The starting design was a 71-residue minibinder, with two helices and a tail, set against a RimI-like ribosomal protein S18 acetylase from Runella. Every structure and outcome here came from prediction, and none was measured.

Target sequence: MEITLRPYELSDRTALEEIFMMNTPKYFDPKELGDFLEYLDIFGDDYVVAVVDRRIVGGGGYWVRSFDQQGGLSWAFVHPDFQGTGVGKELALYRIDQIRQSGVAKTILVETSQHSFGFYEKLGFKLLNRQIDYWAKGIDLYSAVLEL

Starting sequence: DEEREKILEILIRIALTIQKIMDFLKEILKKLEDENSEERKIIEEMLEVLNEKKVVVKEKIRLLQPQRGGR

The predicted pose of the binder on its target:
């Protein structure tokens, strides 16, 4: 299976919206859709989409912040039929590498849920904080950091 | 706090407006047949300027936005 990563384009928006909704209610609350679409409209230049067989199957964003030398991962999700196939790992490793190559960040922050923390833990992220029902009822904040 | 949120909302509105204008200009570019027309050159220059402003606005949004619920 060949996975292609490329920058987000406006034409991808509808496909990403559909995949986001497929990841609800387990990974995201459906009410977060508006927040995600607004994020794409503002920060879409920093979003990466994953493509398999000419089909968008997921995405994730990243950022670098100079004043405190921190990077971060944002809004990552994968189409359910492609979960567990390596797409999420490819998206994460690419975004981590881009942050490392910036030469600015000393750490990478991810704010995720109890459902996805294990994935980031396997990539070396260490848990900093938890907050019950932070994103929605039943979806907790797991704040974790990777040292670069 | 309350003033920071008002400034943040304004910056978000500015960023979204810039993006809408850029999207509209890109649609016009798709319909232009002449690769070297004066109209194409003007639109491409405007897109470059708008993108520079969008980058600045995005940087200001990140400066004011603590890690509050943005996943």

The binder's helices lay against the target helix carrying Asp41, Ile42 and Phe43, with salt bridges to the neighboring Asp45 and Asp46. Its tail reached toward the target's Phe28, Trp75 and Trp135. Each step mutated the parent sequence, the best design up to that point. Throughout, mutated residues are the binder's, and the partners they touch are the target's.

Step one changed Lys58 to Ile and Arg68 to Gln. Lys58, in the second helix, had rested on the target's Ile42 and Phe43 and paired with Asp46, while Arg68, in the tail, had no regular partner. The variant ranked worse and was dropped. It could not be placed with confidence, and neither mutation could be singled out.

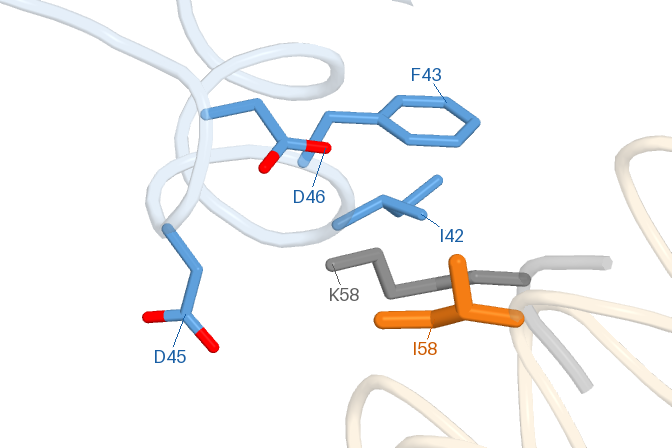
Lys58 to Ile near the target's Ile42, Phe43, Asp45 and Asp46, with the old side chain gray, the new one orange and target residues blue. In every panel, a dashed line is a polar contact in that particular model; the discussion ignores those that don't recur across predictions.

Next came Arg62 to Lys, in the second helix, where arginine had touched Phe43 and Trp63 and bridged to Asp46. The ranking was essentially unchanged, so the parent stayed. Lysine retained only Phe43, suggesting that the other contacts were dispensable here.

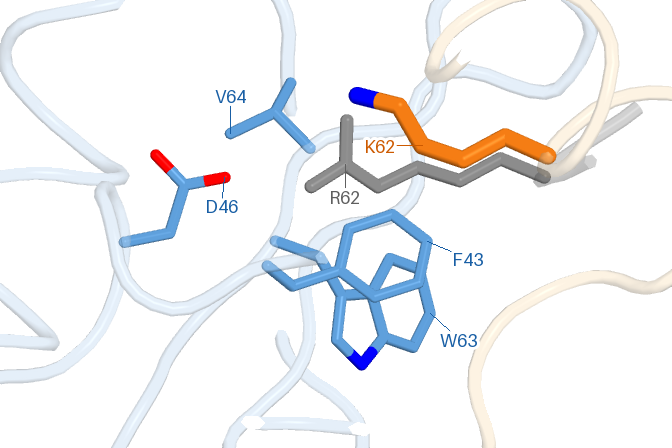
Arg62 to Lys beside the target's Phe43, Asp46 and Trp63.

Step three changed Met22 to Lys, at a first-helix position with no lasting target contact. Predicted affinity was higher, and this became the parent sequence. Lys22 formed a salt bridge with Asp45, and the binder's Lys54 gained a hydrogen bond to the Ile42 backbone. A positive charge probably suited this acidic patch.

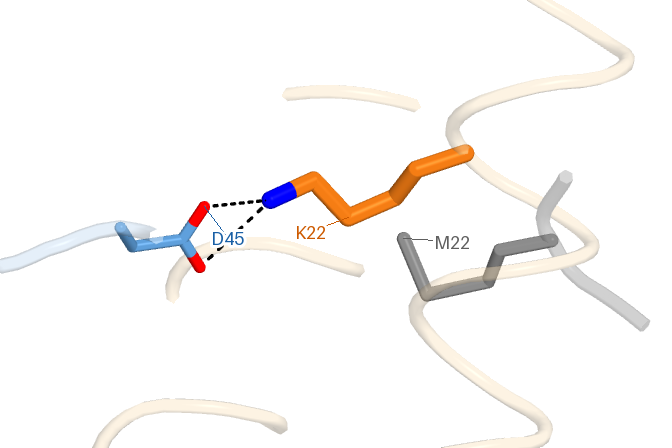
Met22 to Lys near the target's Asp45.

Lys54 to Ala then altered the second-helix residue that made that hydrogen bond and also paired with Asp45. It ranked worse and was set aside. Alanine held no steady contact, presumably being too short and unable to donate a side-chain hydrogen bond.

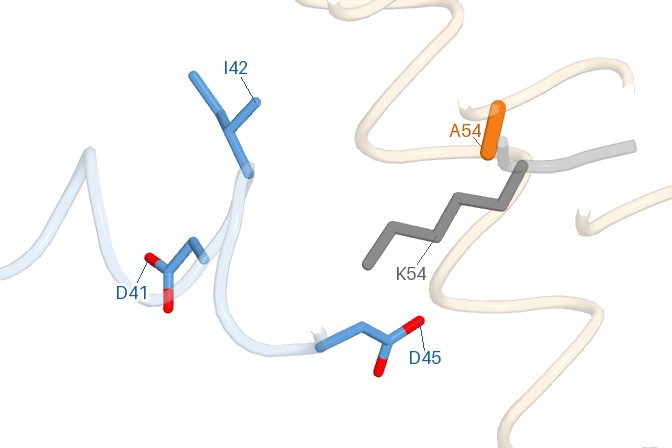
Lys54 to Ala near the target's Asp41, Ile42 and Asp45.

Step five changed Arg68 to Gln and Arg71 to Glu. In this parent, Arg68 paired with Glu38. Arg71 lay against Phe28, Trp75 and Trp135, bridged to Glu32 and bonded to the backbones of Tyr27 and Trp75. Predicted affinity fell, and the parent was retained. Gln68 bonded through its backbone to Trp75, while Glu71 found other partners, including Arg95 and Tyr120. These apparently did not make up for the arginines.

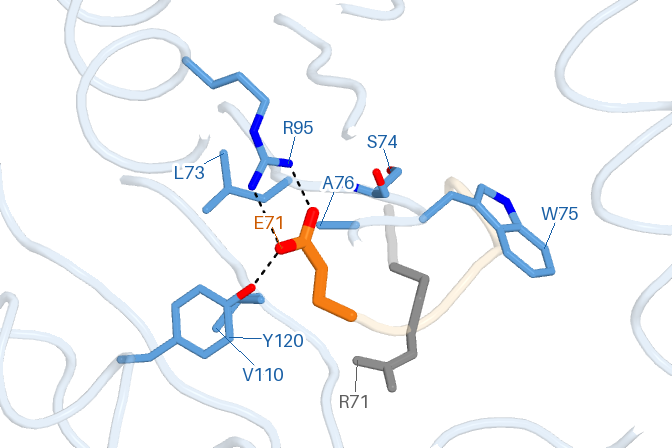
Arg71 to Glu, with the old binder overlaid on the new pose, near the target's Trp75, Arg95 and Tyr120.

The same positions were then tried as Arg68 to Val and Arg71 to Leu. This pair ranked worse and was discarded. No reliable pose emerged, perhaps because hydrocarbon side chains could replace neither salt bridge.

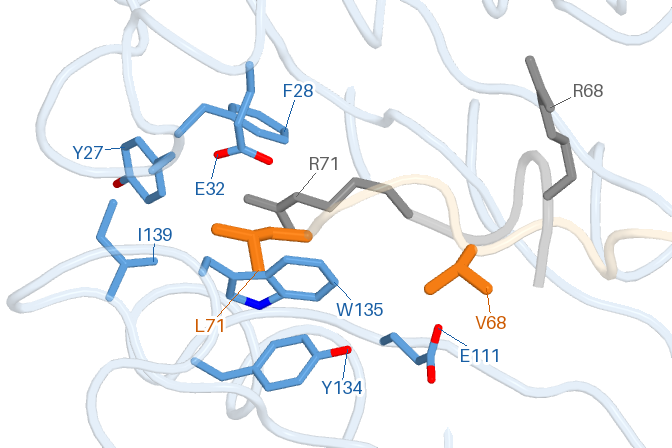
Arg71 to Leu and Arg68 to Val, overlaid on the earlier pose, near the target's Phe28, Glu32 and Trp135.

Step seven, Lys22 to Asp, reversed the charge facing Asp45. With lower predicted affinity, it was not kept. Asp22 had no steady partner, and the binder's Lys54 lost its backbone hydrogen bond, consistent with this patch preferring a positive neighbor.

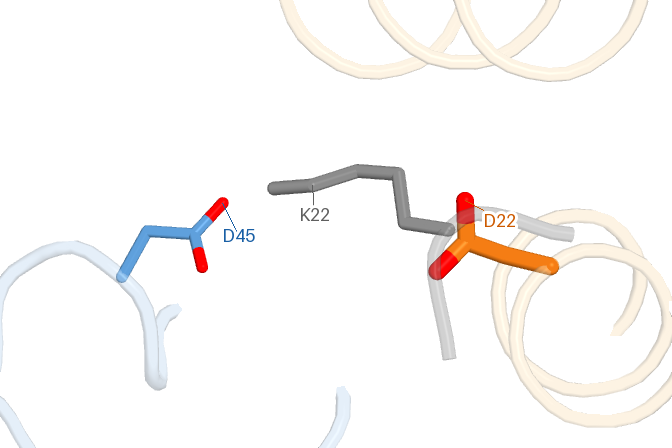
Lys22 to Asp near the target's Asp45.

Step eight combined Gln19 to Arg with Arg71 to Val. Gln19, in the first helix, had only grazed Asp41 and Asp45, while Arg71 had occupied its aromatic site. The combination ranked worse, leaving the parent in place. The pose shifted, with Arg19 bonding to the Asp41 backbone and Val71 touching Tyr27 and Ala76. Losing Arg71's network was a plausible cause, though not an isolated one.

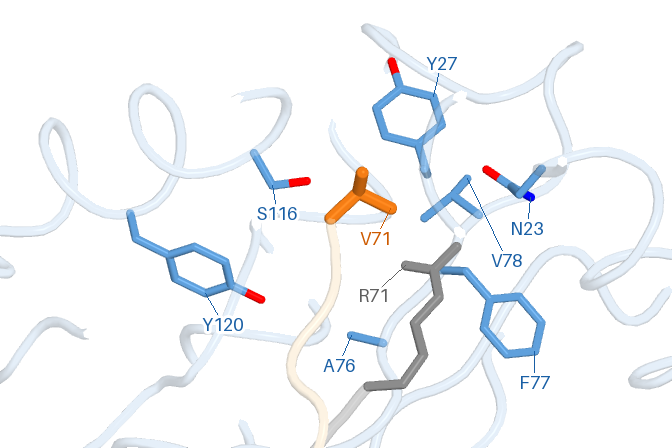
Arg71 to Val, with the old binder overlaid on the new pose, near the target's Tyr27 and Ala76.

Lys58 to Arg and Arg71 to Leu followed, at the residues contacting Phe43 and Asp46 and the aromatic site, respectively. Predicted affinity dropped, and neither was kept. In a shifted pose, Arg58 preserved the lysine's contacts, but Leu71 moved to Phe77, Phe119 and Tyr120, and the binder's Arg68 took over Glu32 and Trp75. That site seemed to attract arginine.

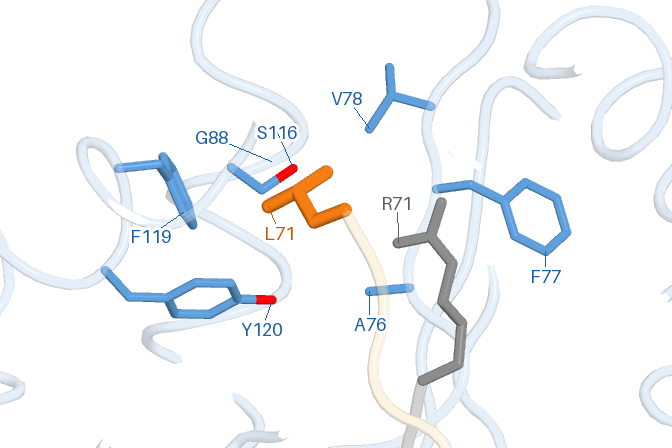
Arg71 to Leu, with the old binder overlaid on the new pose, near the target's Phe77, Phe119 and Tyr120.

Step ten paired Gln19 to Arg, at the light contact with Asp41 and Asp45, with Lys22 to Met, at the Asp45 salt bridge. It ranked worse and went no further. The pose moved, Arg19 leaned on Asp41, and Met22 found no partner. Undoing the earlier gain probably contributed.

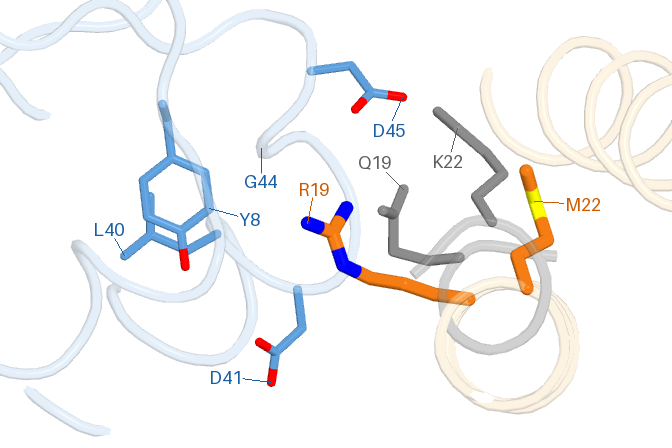
Gln19 to Arg and Lys22 to Met near the target's Asp41 and Asp45.

Then came Leu63 to Glu, where the second helix had rested on the target's Phe67. The variant ranked better and became the parent sequence. Glu63 only brushed Phe67, so the contacts did not explain the gain.

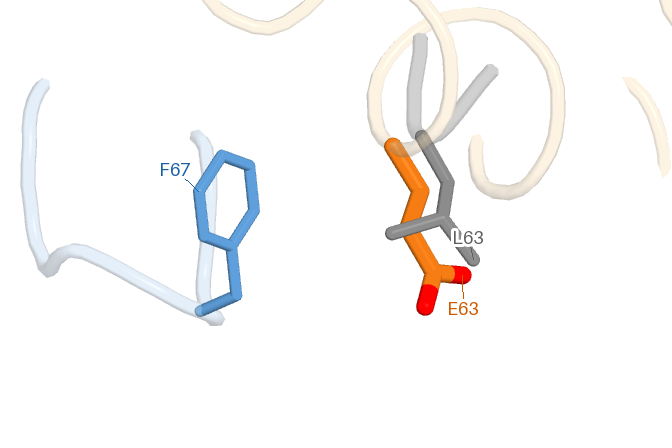
Leu63 to Glu beside the target's Phe67.

Step twelve changed Lys54 to His, at the link to Asp45 and the Ile42 backbone. Predicted affinity was lower, so lysine stayed. Histidine, shorter and usually neutral, scarcely reached either partner in this model, which may explain the loss.

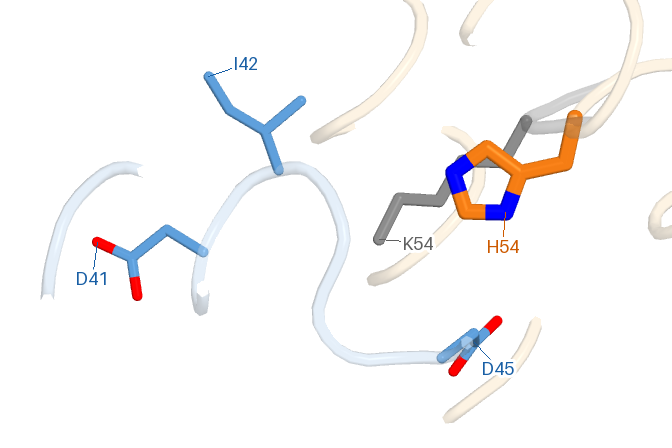
Lys54 to His near the target's Asp41, Ile42 and Asp45.

Step thirteen made Gln19 to Tyr and Glu59 to Asp. Both old residues had made only slight contact, Gln19 with Asp41 and Asp45, and Glu59, in the second helix, with Val64. The design ranked far worse and was dropped. Tyr19 settled against Leu10 and Asp41, while Asp59 had no steady partner. The ring may have been too bulky, but the mutations were not separated.

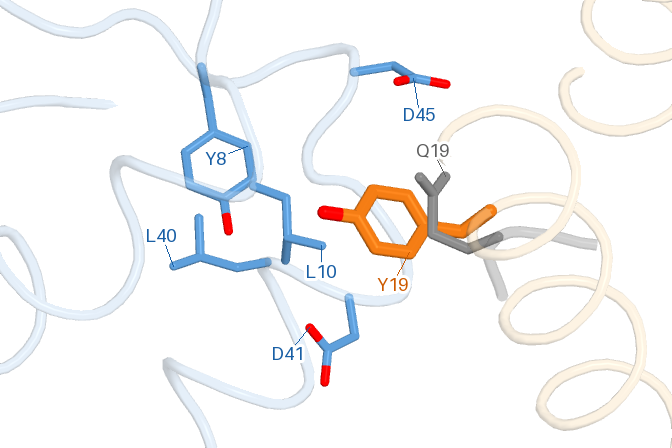
Gln19 to Tyr near the target's Leu10, Asp41 and Asp45.

In the tail, Gly69 to Phe came with Gly70 to Val. The glycines had made only backbone hydrogen bonds, Gly69 to Trp63 and Ser74, and Gly70 to Glu111. Predicted affinity rose, and both mutations entered the parent sequence. Phe69 nestled against Tyr39, Ile42 and Phe43, and Val70 against Trp63, Leu109 and Glu111, with both backbones bonding to Ser74. Together they probably covered hydrophobic surface that glycine could not.

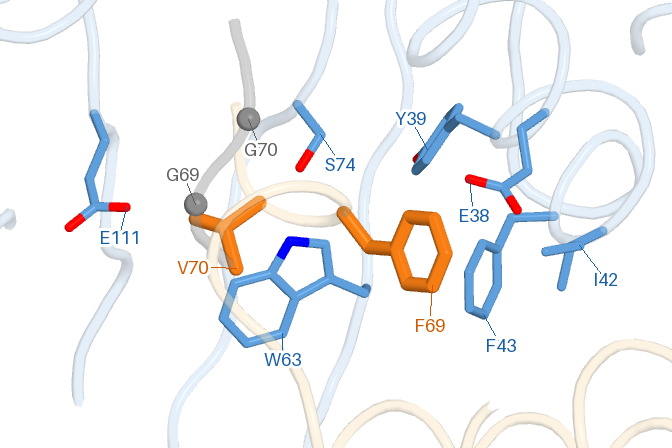
Gly69 to Phe and Gly70 to Val, with the old binder overlaid on the new pose, near the target's Tyr39, Phe43, Trp63 and Glu111.

Step fifteen joined Leu16 to Val with Lys54 to His. Leu16, in the first helix, had lain on Asp41 and Ile42, and Lys54 had linked Ile42 and Asp45. The pair ranked better and was carried forward. Val16 kept the same partners, and this time His54 held the Ile42 backbone bond. The binder's Gln19 and Lys26 also engaged Asp45, and its Lys30 paired with Glu9. The smaller valine may have let the helices settle differently, but the parent had also changed since histidine was tried alone.

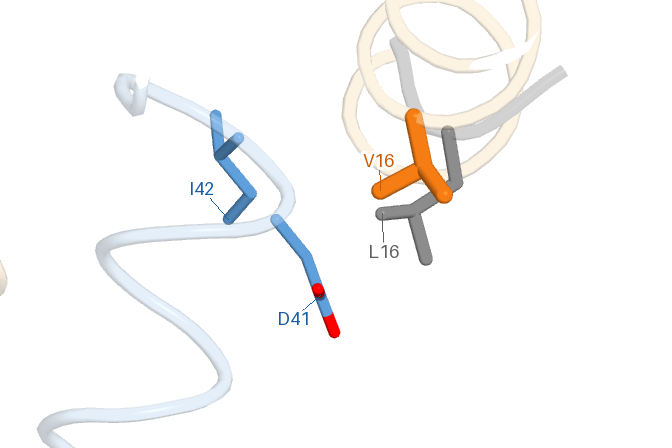
Leu16 to Val beside the target's Asp41 and Ile42.

Lys58 to Thr next replaced a residue that touched Phe43 and paired with Asp46. Predicted affinity held about level, and lysine was retained. Threonine kept only the Phe43 contact, so the salt bridge appeared to add little.

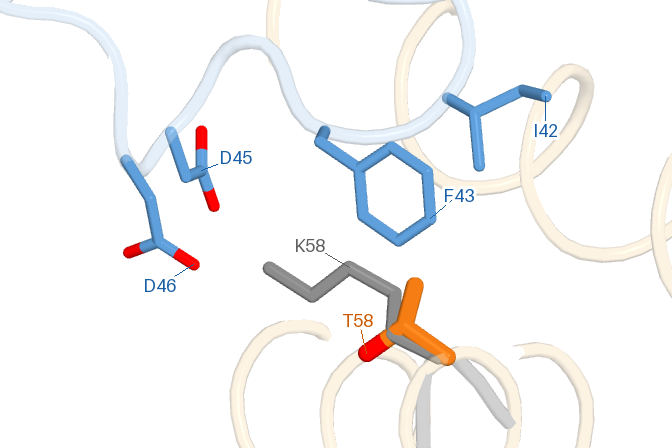
Lys58 to Thr near the target's Phe43 and Asp46.

Step seventeen changed Asp23 to Gly and Phe69 to Glu. Asp23, in the first helix, had touched Leu10, and Phe69 had covered Tyr39, Ile42 and Phe43. This ranked worse and was discarded. Gly23 lost contact, and Glu69 lay on Phe43 and Trp63, close to the like-charged Asp46. Repulsion, lost ring packing or glycine's tendency to loosen helices could each have contributed.

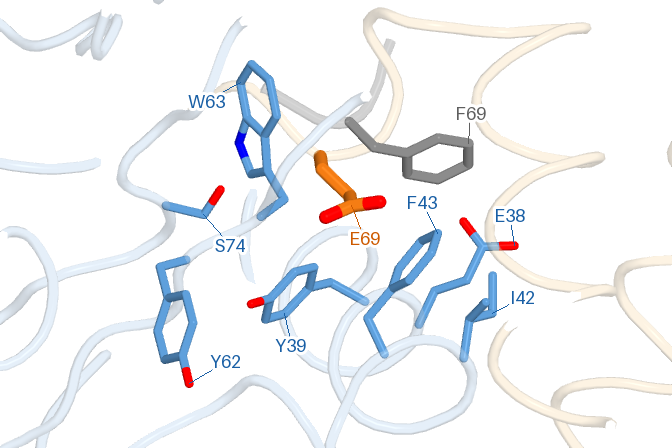
Phe69 to Glu near the target's Tyr39, Ile42, Phe43 and Trp63.

Ile12 to Lys then altered a first-helix contact with Ile42. Predicted affinity declined, so isoleucine stayed. Lys12 still touched Ile42 and bridged to Glu38, but the binder's Arg68 lost that same partner. The mutation may simply have traded salt bridges while giving up a better hydrophobic fit.

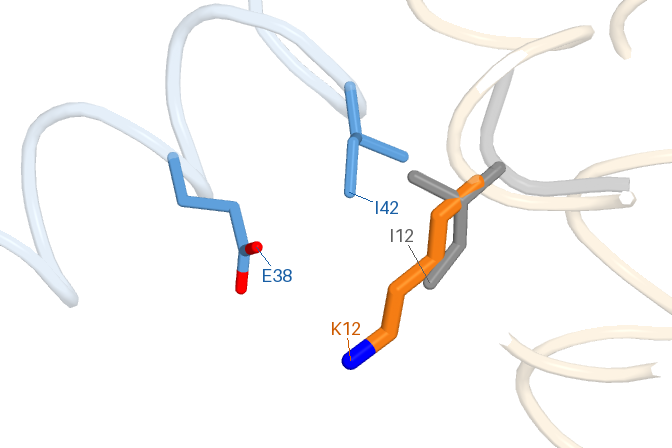
Ile12 to Lys near the target's Glu38 and Ile42.

Step nineteen changed Gln19 to Leu, removing a hydrogen bond to Asp45. It ranked better and became the parent sequence. Leu19 only skimmed Leu40, Asp41, Ile42, Gly44 and Asp45, while the binder's His54 came to rest on Asp45 and its Glu59 bonded to the Phe67 backbone. Leucine's modest size and taste for helices may have helped, but its own contacts explained little.

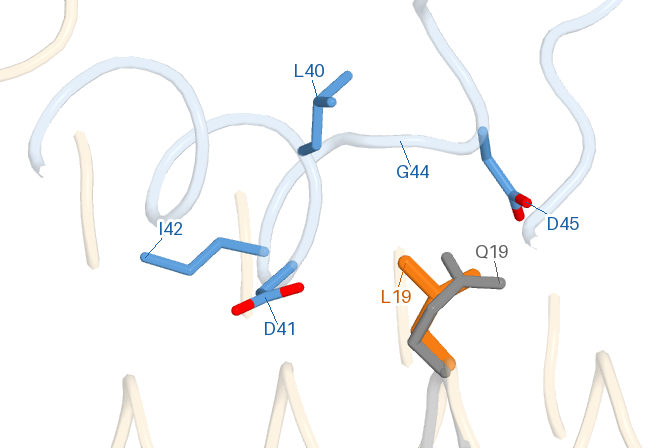
Gln19 to Leu near the target's Leu40, Asp41, Ile42, Gly44 and Asp45.

That was the best design overall, carrying Val16, Leu19, Lys22, His54, Glu63, Phe69 and Val70. It ranked far better than the start, and its interface was predicted with confidence.

Final sequence: DEEREKILEILIRIAVTILKIKDFLKEILKKLEDENSEERKIIEEMLEVLNEKHVVVKEKIRELQPQRFVR

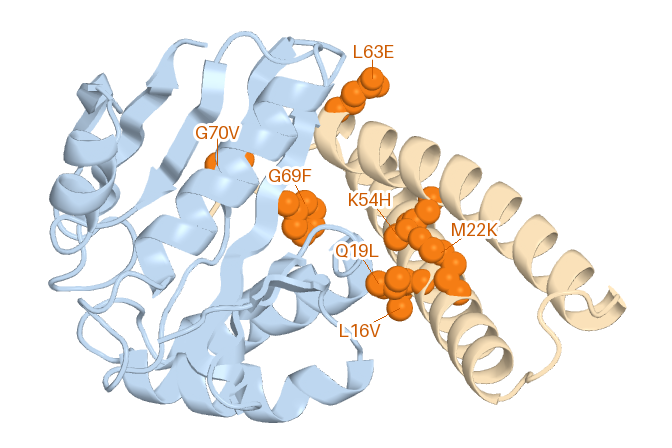
The final complex, with the target pale blue, the binder pale orange and side chains that differ from the start as orange spheres.

Against this target, the predictions favored hydrophobic binder residues at 12 and 16 over the target's Ile42, with a moderately sized one at 19. They favored lysine at 22 facing Asp45, and a residue at 54 able to hydrogen-bond to the Ile42 backbone. Positions 58 and 62 tolerated losing their salt bridges while still touching Phe43, and glutamate was preferred to leucine at 63.

In the tail, the predictions favored phenylalanine at 69 together with valine at 70, covering the target's hydrophobic surface around Phe43 and Trp63, and arginine at 71 between Glu32 and the aromatic rings. They disfavored acid at 22, alanine at 54 and lysine at 12. Designs with arginine or tyrosine at 19, acid at 69 or any replacement of Arg71 also ranked worse, although each carried a second mutation.